# Fitting a helical minibinder to a mixed polar and nonpolar surface

A surface that mixes exposed hydrocarbon with charges and backbone polar groups poses a chemical problem: a binder must cover the nonpolar patches while compensating the polar groups for the water they lose. The target here, an Acinetobacter protein containing a bacterial transcription activator effector binding domain, presents such a surface across its strands and adjoining loops.

Target sequence: MMTLTQAHTALLERVSQFTGIDQSRILYPQSKQPFTVPASGLWCSVDILASQSLISGIADSPQTRRTSIIQITCYARPNTGLNALNSLVDAWLSHLEYYQIEQLECLNGEVVQDENTDFVMRYIRVPYRIN

Starting minibinder, 80 residues: HRLRRRARRAFRRYVRRLRERRSGPTSIRSQRELFEIAMESGEEIAIQSLRNHVWLMVQGILGEDDPDGRALLDVLEEML

Backbone model:
């Protein structure tokens, strides 16, 4: 039975195999080195999220579910043009959606758009489960 | 306990700074979700993920000398 820690390791190993962007441009959760935002071009950060959702008024029993998501955030500065950003997002989805190794299974991903004064962002959220 | 209370105060100030820099509601919600996961679970990987997001915002939006961003980074590093 694959443990939670083993699943995180497998997910991060899968992320490390991605070739759509230079690996030096990806900020990993466990990074020991200071990350410097690149002066030009795109970059990414990786998050592993687990949270509980509280659902009231249920038919079966109180449903508190742990949400298991690997999130890739893709960043661009406003002057970079969105075609490269969108292509990078497509490449990440292709790399992560429905990936399966041993008992780990990634599901259909979703993309959420955002921006602030200095960054355009795409949040790629890929749910996963351990069967 | 002490660190989590410090972290929550620092996070509130950090979010106020992000709003002043016109960060969108999705970005703030996403970071708040990350923050709550990190605080509730105490898991190192969740705290590392939050620290990385805060670091990117400090470096790219708030400025490396922003006292509220630095305070949050300091607390998160102490938790690791």
């Amino acid at each position: 039975m694959m443990t939670l820690t083993q699943a995180h390791t497998a997910l991060l190993e899968r992320v490390s195999q991605f070739t759509g962007i230079d690996q030096s441009r990806i900020l990993y959760p466990q990074s020991k080195q200071p990350f410097t935002v690149p002066a030009s071009g795109l970059w990414c950060s990786v998050d592993i999220l687990a949270s509980q959702s509280l659902i009231s008024g249920i038919a079966d029993s109180p449903q508190t579910r742990r949400t298991s998501i690997i999130q890739i955030t893709c960043y661009a500065r406003p002057n970079t043009g969105l075609n490269a950003l969108n292509s990078l997002v497509d490449a990440w989805l292709s790399h992560l959606e429905y990936y399966q190794i041993e008992q780990l299974e990634c599901l259909n991903g979703e993309v959420v758009q955002d921006e602030n004064t200095d960054f355009v962002m795409r949040y790629i959220r890929v749910p996963y489960r351990i069967n | 306990h002490r660190l989590r209370r410090r972290a929550r105060r620092a996070f509130r100030r950090y979010v106020r700074r992000l709003r002043e820099r016109r960060s969108g509601p999705t970005s703030i919600r996403s970071q708040r979700e990350l923050f709550e996961i990190a605080m509730e679970s105490g898991e190192e990987i969740a705290i590392q993920s939050l620290r990385n997001h805060v670091w990117l915002m400090v470096q790219g939006i708030l400025g490396e000398d922003d006292p509220d961003g630095r305070a949050l980074l300091d607390v998160l590093e102490e938790m690791l």

The binder meets the target mainly through helices 2 and 3. Each design is compared with the baseline, the best design so far, and residues belong to the binder unless assigned to the target. All structures and binding effects are computed rather than measured, and may be mistaken.

## Helix 2 and the target's strands

S30M seems to enhance predicted affinity greatly. Serine at this helix 2 position touches target Y123, whereas methionine also reaches target R125. The longer, flexible side chain probably covers more of the aromatic ring and the arginine's hydrocarbon stem. This design becomes the baseline.

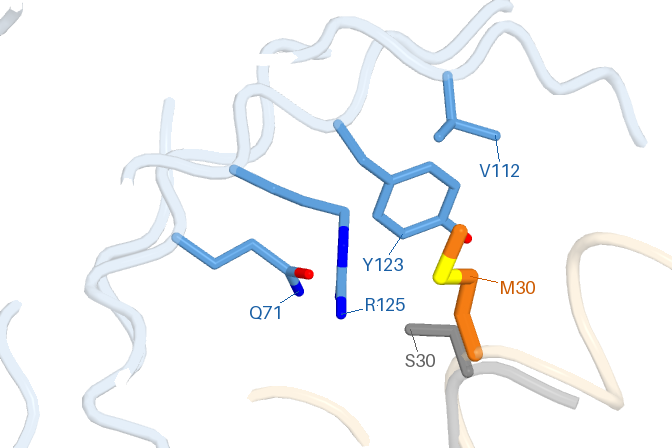
S30M beside target Y123 and R125, with the old side chain gray, the new one orange and target residues blue. Throughout, dashed lines are the polar contacts of just the one model drawn; only those that persist from model to model count as bonds in the text.

Following T26D, I37M and R51P, the modelled complex is far less stable. In the baseline, T26 rests against target D114, I37 covers target L49, and R51 hydrogen-bonds to the backbone of target P29. The new design has no reliable placement, so contacts cannot explain the loss. Proline may disrupt helix 3, and aspartate may repel target D114.

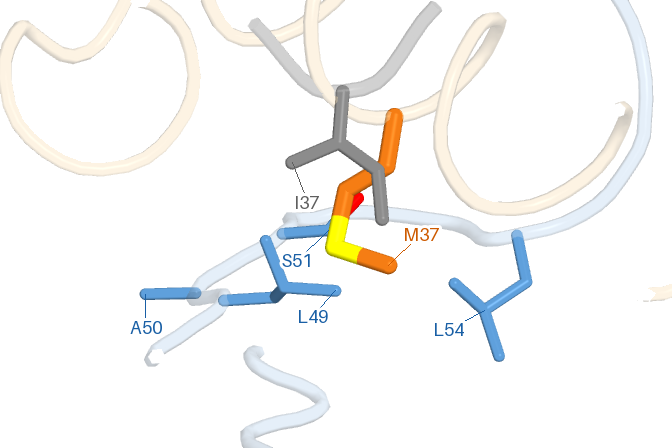
I37M with target L49, A50 and S51.

After L34P and A46L, the predicted affinity is much lower. Proline keeps position 34 against target L49 but loses target D47. Leucine at 46 meets target I48 and L49, where alanine only grazed the former, yet I37 loses its hold on target L49. A distorted helix 2, crowding by leucine, or both could be responsible.

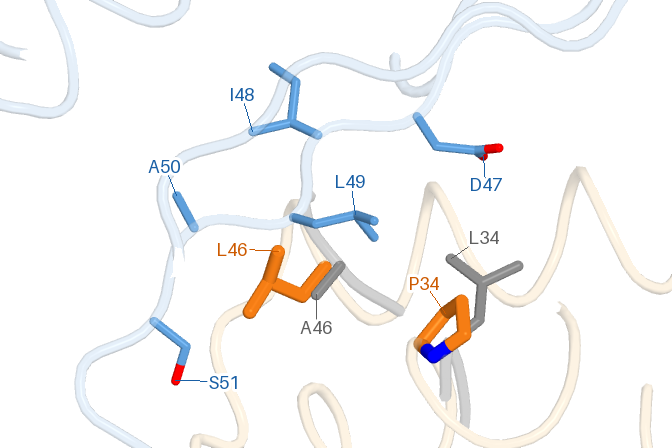
L34P and A46L with target D47, I48 and L49.

With A46T alone, the modelled association seems to hold. Threonine on helix 3 adds hydrogen bonds to the backbone of target I48 and A50, while L34 slips from target D47. The new bonds may only repay the cost of shedding water, and the baseline keeps alanine.

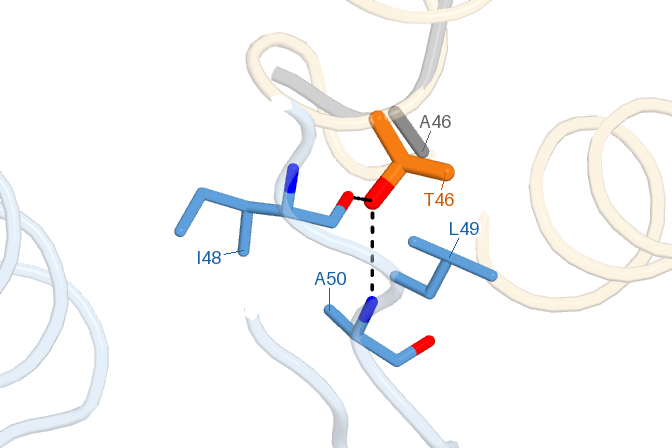
A46T with target I48, L49 and A50.

Together, M30S and Q48R seem to diminish predicted affinity sharply. Serine gives up the contact with target R125, reversing the earlier gain, which probably explains much of the loss. Arginine on helix 3 still lies against target P29 but brings positive charge near target K32.

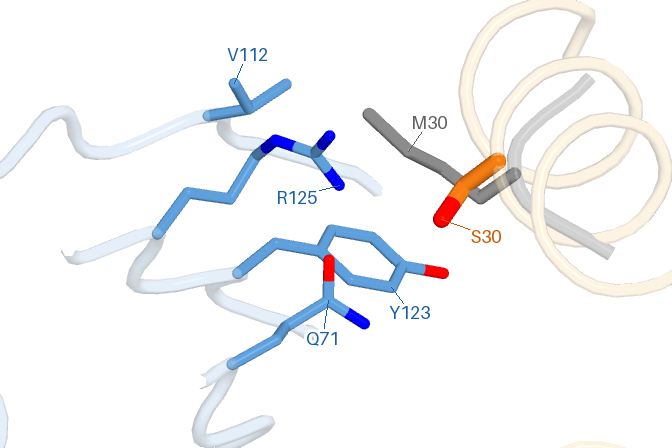
M30S with target Y123 and R125.

## The flanking loops and the polar centre

Following E40Q and Q48F, the complex is predicted to be less stable. Position 40 on helix 2 loses its glancing contact with target Q52. Phenylalanine extends position 48's contact from target P29 to Q30, but R51 loses its bond to the backbone of target P29. Either replacement could carry the penalty.

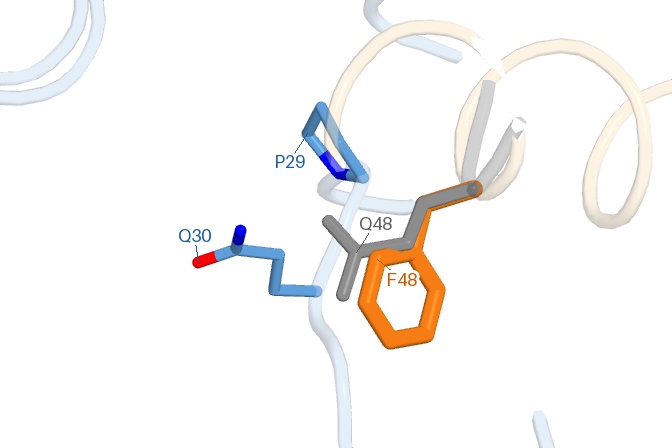
Q48F with target P29 and Q30.

After G24S, the computed affinity is about the same. Glycine, in the loop before helix 2, has no lasting partner, while serine hydrogen-bonds to target D114. N52 meanwhile loses a bond to the backbone of target P29, perhaps offsetting the gain. The baseline keeps glycine.

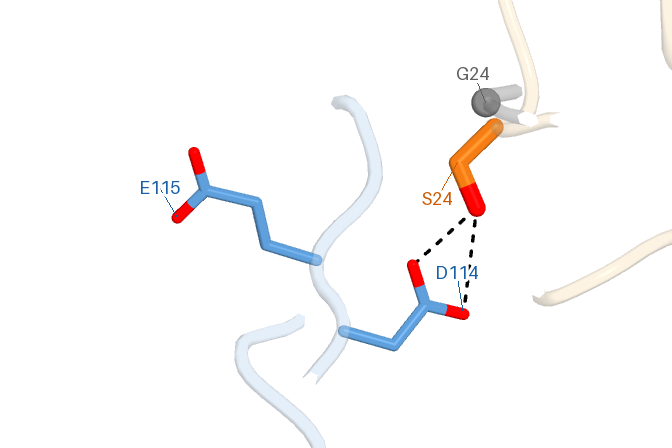
G24S with target D114 and E115.

With S23A and H53Q, the modelled association seems to improve. Loop position 23 merely loses a faint contact with target N116. On helix 3, histidine touches target T73 and bonds to target Y75, whereas glutamine bonds to target S45, D47 and Y75. Its flexible amide, both donor and acceptor, plausibly suits this polar cluster, although neither replacement is tested alone. Both enter the baseline.

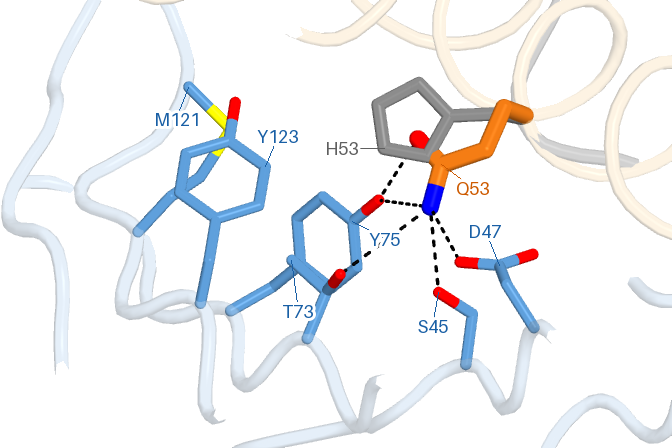
H53Q with target S45, D47, T73 and Y75.

Combining G24S, L34M and A46T seems to enhance predicted affinity. S24 bonds to target D114 and, through its own backbone, to target N116. Methionine keeps leucine's contact with target L49 but leaves target D47, and T46 again bonds to the backbone of target I48 and A50. G24S and A46T were each neutral on an earlier baseline, so the gain may come from methionine or from the combination. All three are carried forward.

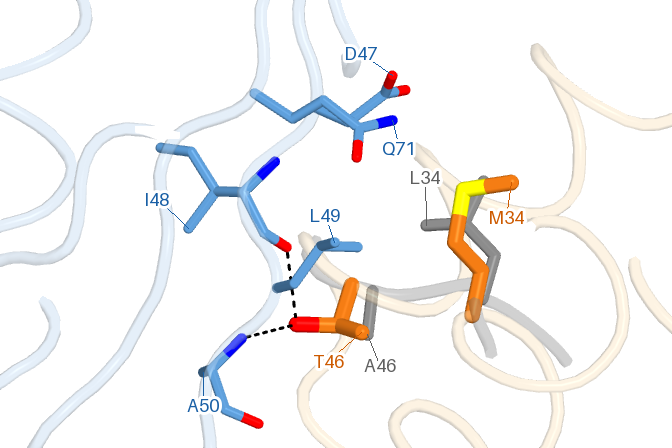
A46T and L34M with target D47, I48, L49 and A50.

## The contact faces of both helices

Following Q48R and L56I, the modelled complex is about equally stable. Arginine keeps target P29 but loses target Q30. Isoleucine on helix 3 preserves leucine's contacts with target L27 and Y75 and adds target V37, suggesting that this nonpolar patch accepts either shape. The baseline stands.

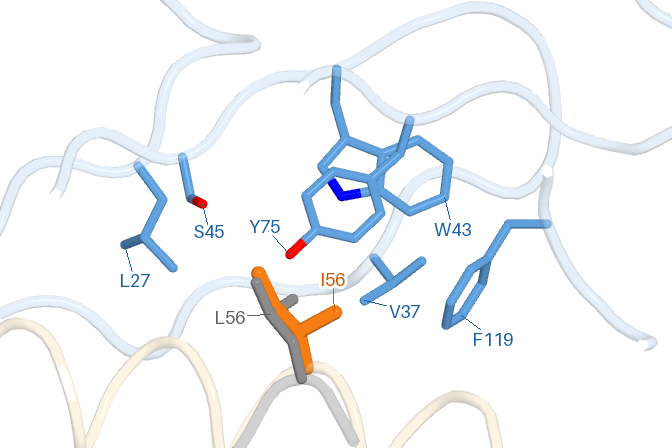
L56I with target L27, V37 and Y75.

After S27T and E33Q on helix 2, the expected affinity is essentially the same. Threonine retains a hydroxyl and repeats serine's bonds to target D114 and N116. Glutamine exchanges a salt bridge with target R125 for a hydrogen bond, so the charge appears dispensable here. Neither replacement is kept.

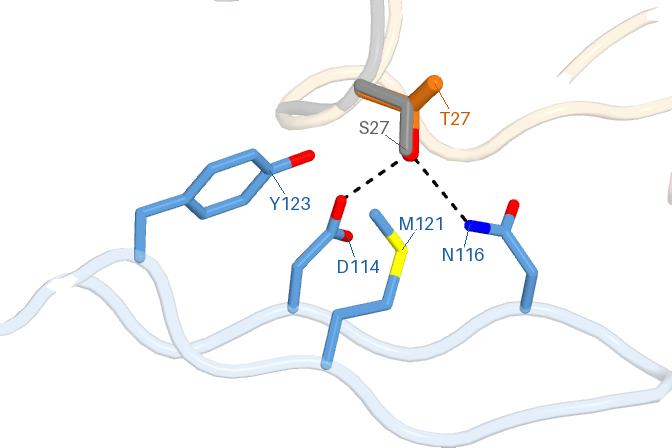
S27T with target D114 and N116.

With S24H and Q53R, the predicted association seems to hold. Histidine keeps the bond to target D114, but the backbone bond to target N116 disappears. Arginine trades glutamine's bonds to target S45, D47 and T73 for a salt bridge with target D47 and bonds to target T73 and Y75. One polar network apparently substitutes for another, and the baseline is unchanged.

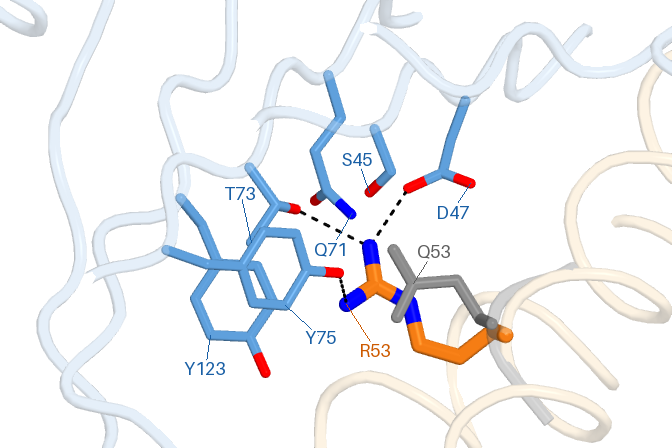
Q53R with target D47, T73 and Y75.

## The strand edge and the rim

E40D, S41R and S49R together seem to diminish predicted affinity greatly. Aspartate loses the slight contact with target Q52. R41 forfeits serine's bond to the backbone of target A50 and only brushes the surface. R49 keeps serine's contacts with target D47 and I48 and reaches target P29, but I45 loses target H8 and I48, and M34 loses target L49. The bulky arginines may pry apart a close fit.

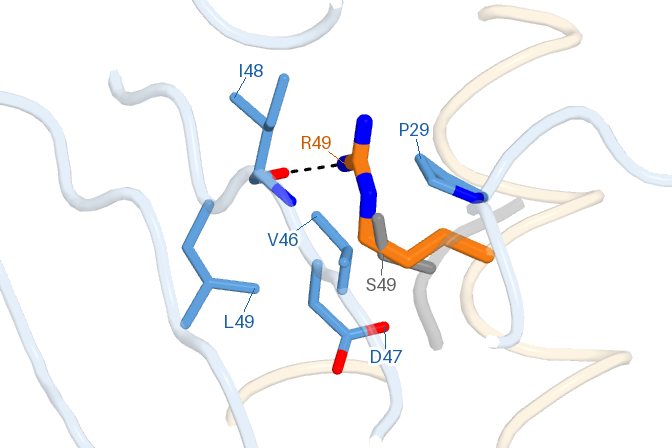
S49R with target P29, D47 and I48.

Following I37E and T46L, the computed complex is less stable. Glutamate touches target A50 instead of covering target L49. Leucine contacts target I48 and A50 but lacks threonine's hydroxyl for bonding to their backbone. Lost nonpolar cover and lost hydrogen bonds may both contribute.

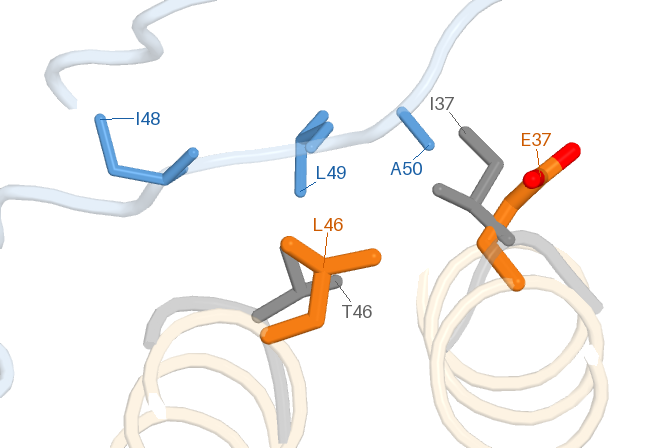
T46L and I37E with target I48, L49 and A50.

After Q48S, the predicted affinity is about the same. Glutamine lies across target P29 and Q30, while serine touches only the latter and bonds to its backbone. R51 loses its bond to target P29, which suggests that this bond is not essential. The baseline keeps glutamine.

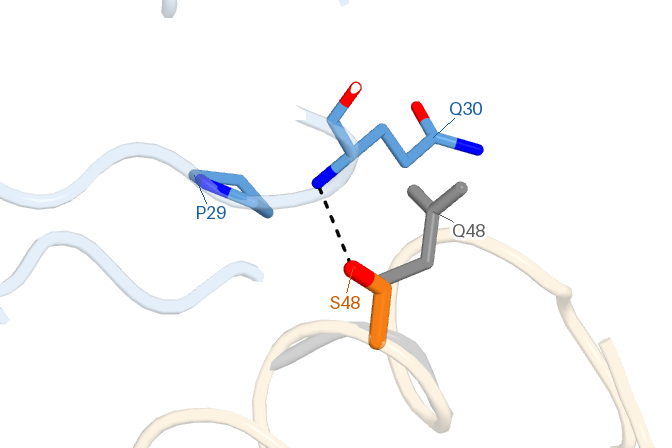
Q48S with target P29 and Q30.

With S27Y, Q48V and N52I, the modelled association seems to deteriorate severely. Y27 keeps its backbone bond to target D114 but loses serine's side-chain bonds to target D114 and N116. Valine preserves contact with target P29 and Q30. On helix 3, I52 touches target L27 and P29 but cannot make asparagine's bond to the backbone of target Y28. The lost polar pairings are a likely cause, though no replacement is isolated.

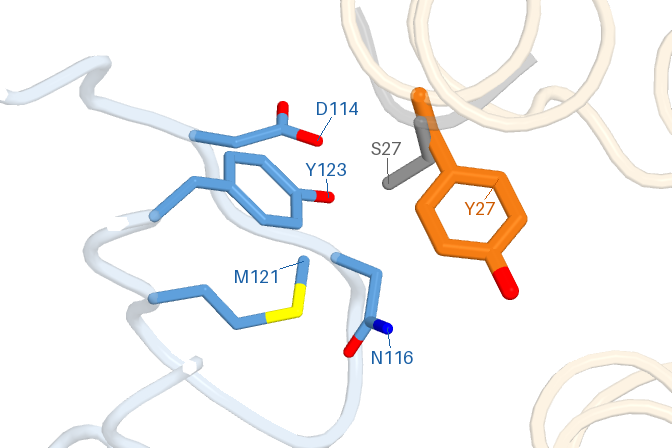
S27Y with target D114, N116, M121 and Y123.

## The interface as a whole

The best design carries S23A, G24S, S30M, L34M, A46T and H53Q. It has a confidently modelled interface and is predicted to bind far better than the start.

Final sequence: HRLRRRARRAFRRYVRRLRERRASPTSIRMQREMFEIAMESGEEITIQSLRNQVWLMVQGILGEDDPDGRALLDVLEEML

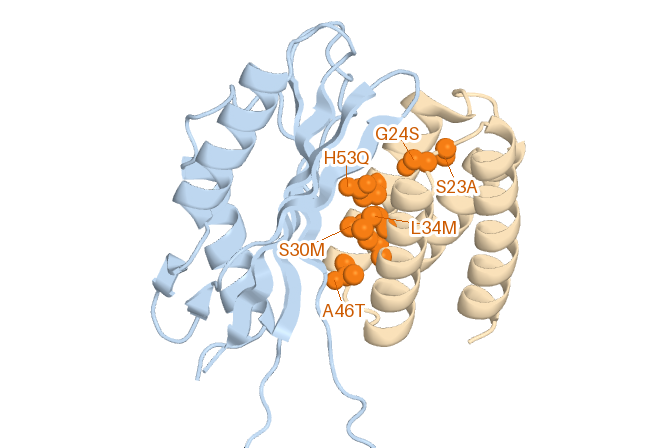
The final complex, with the target pale blue, the binder pale orange and side chains that differ from the start as orange spheres.

On helix 2, the predictions favor nonpolar reach. The clearest evidence supports methionine at 30, over target Y123 and R125. Hydrophobic side chains at 34 and 37 cover target L49, while on helix 3 leucine or isoleucine at 56 covers target L27 and Y75.

Among these contacts, the predictions favor well-fitted polar groups, though the evidence comes mostly from combined replacements. Glutamine or arginine at 53 suits the cluster around target D47. A hydrogen-bonding residue at 24 and a small hydroxyl side chain at 27 engage target D114, and S41, T46, S49 and N52 pair with the target's backbone. Position 48 allows some variation.

The predictions disfavor designs that put proline within the helices, arginine at 41 and 49, leucine at 46 or glutamate at 37, or that trade the hydrogen bonds at 27 and 52 for bulk.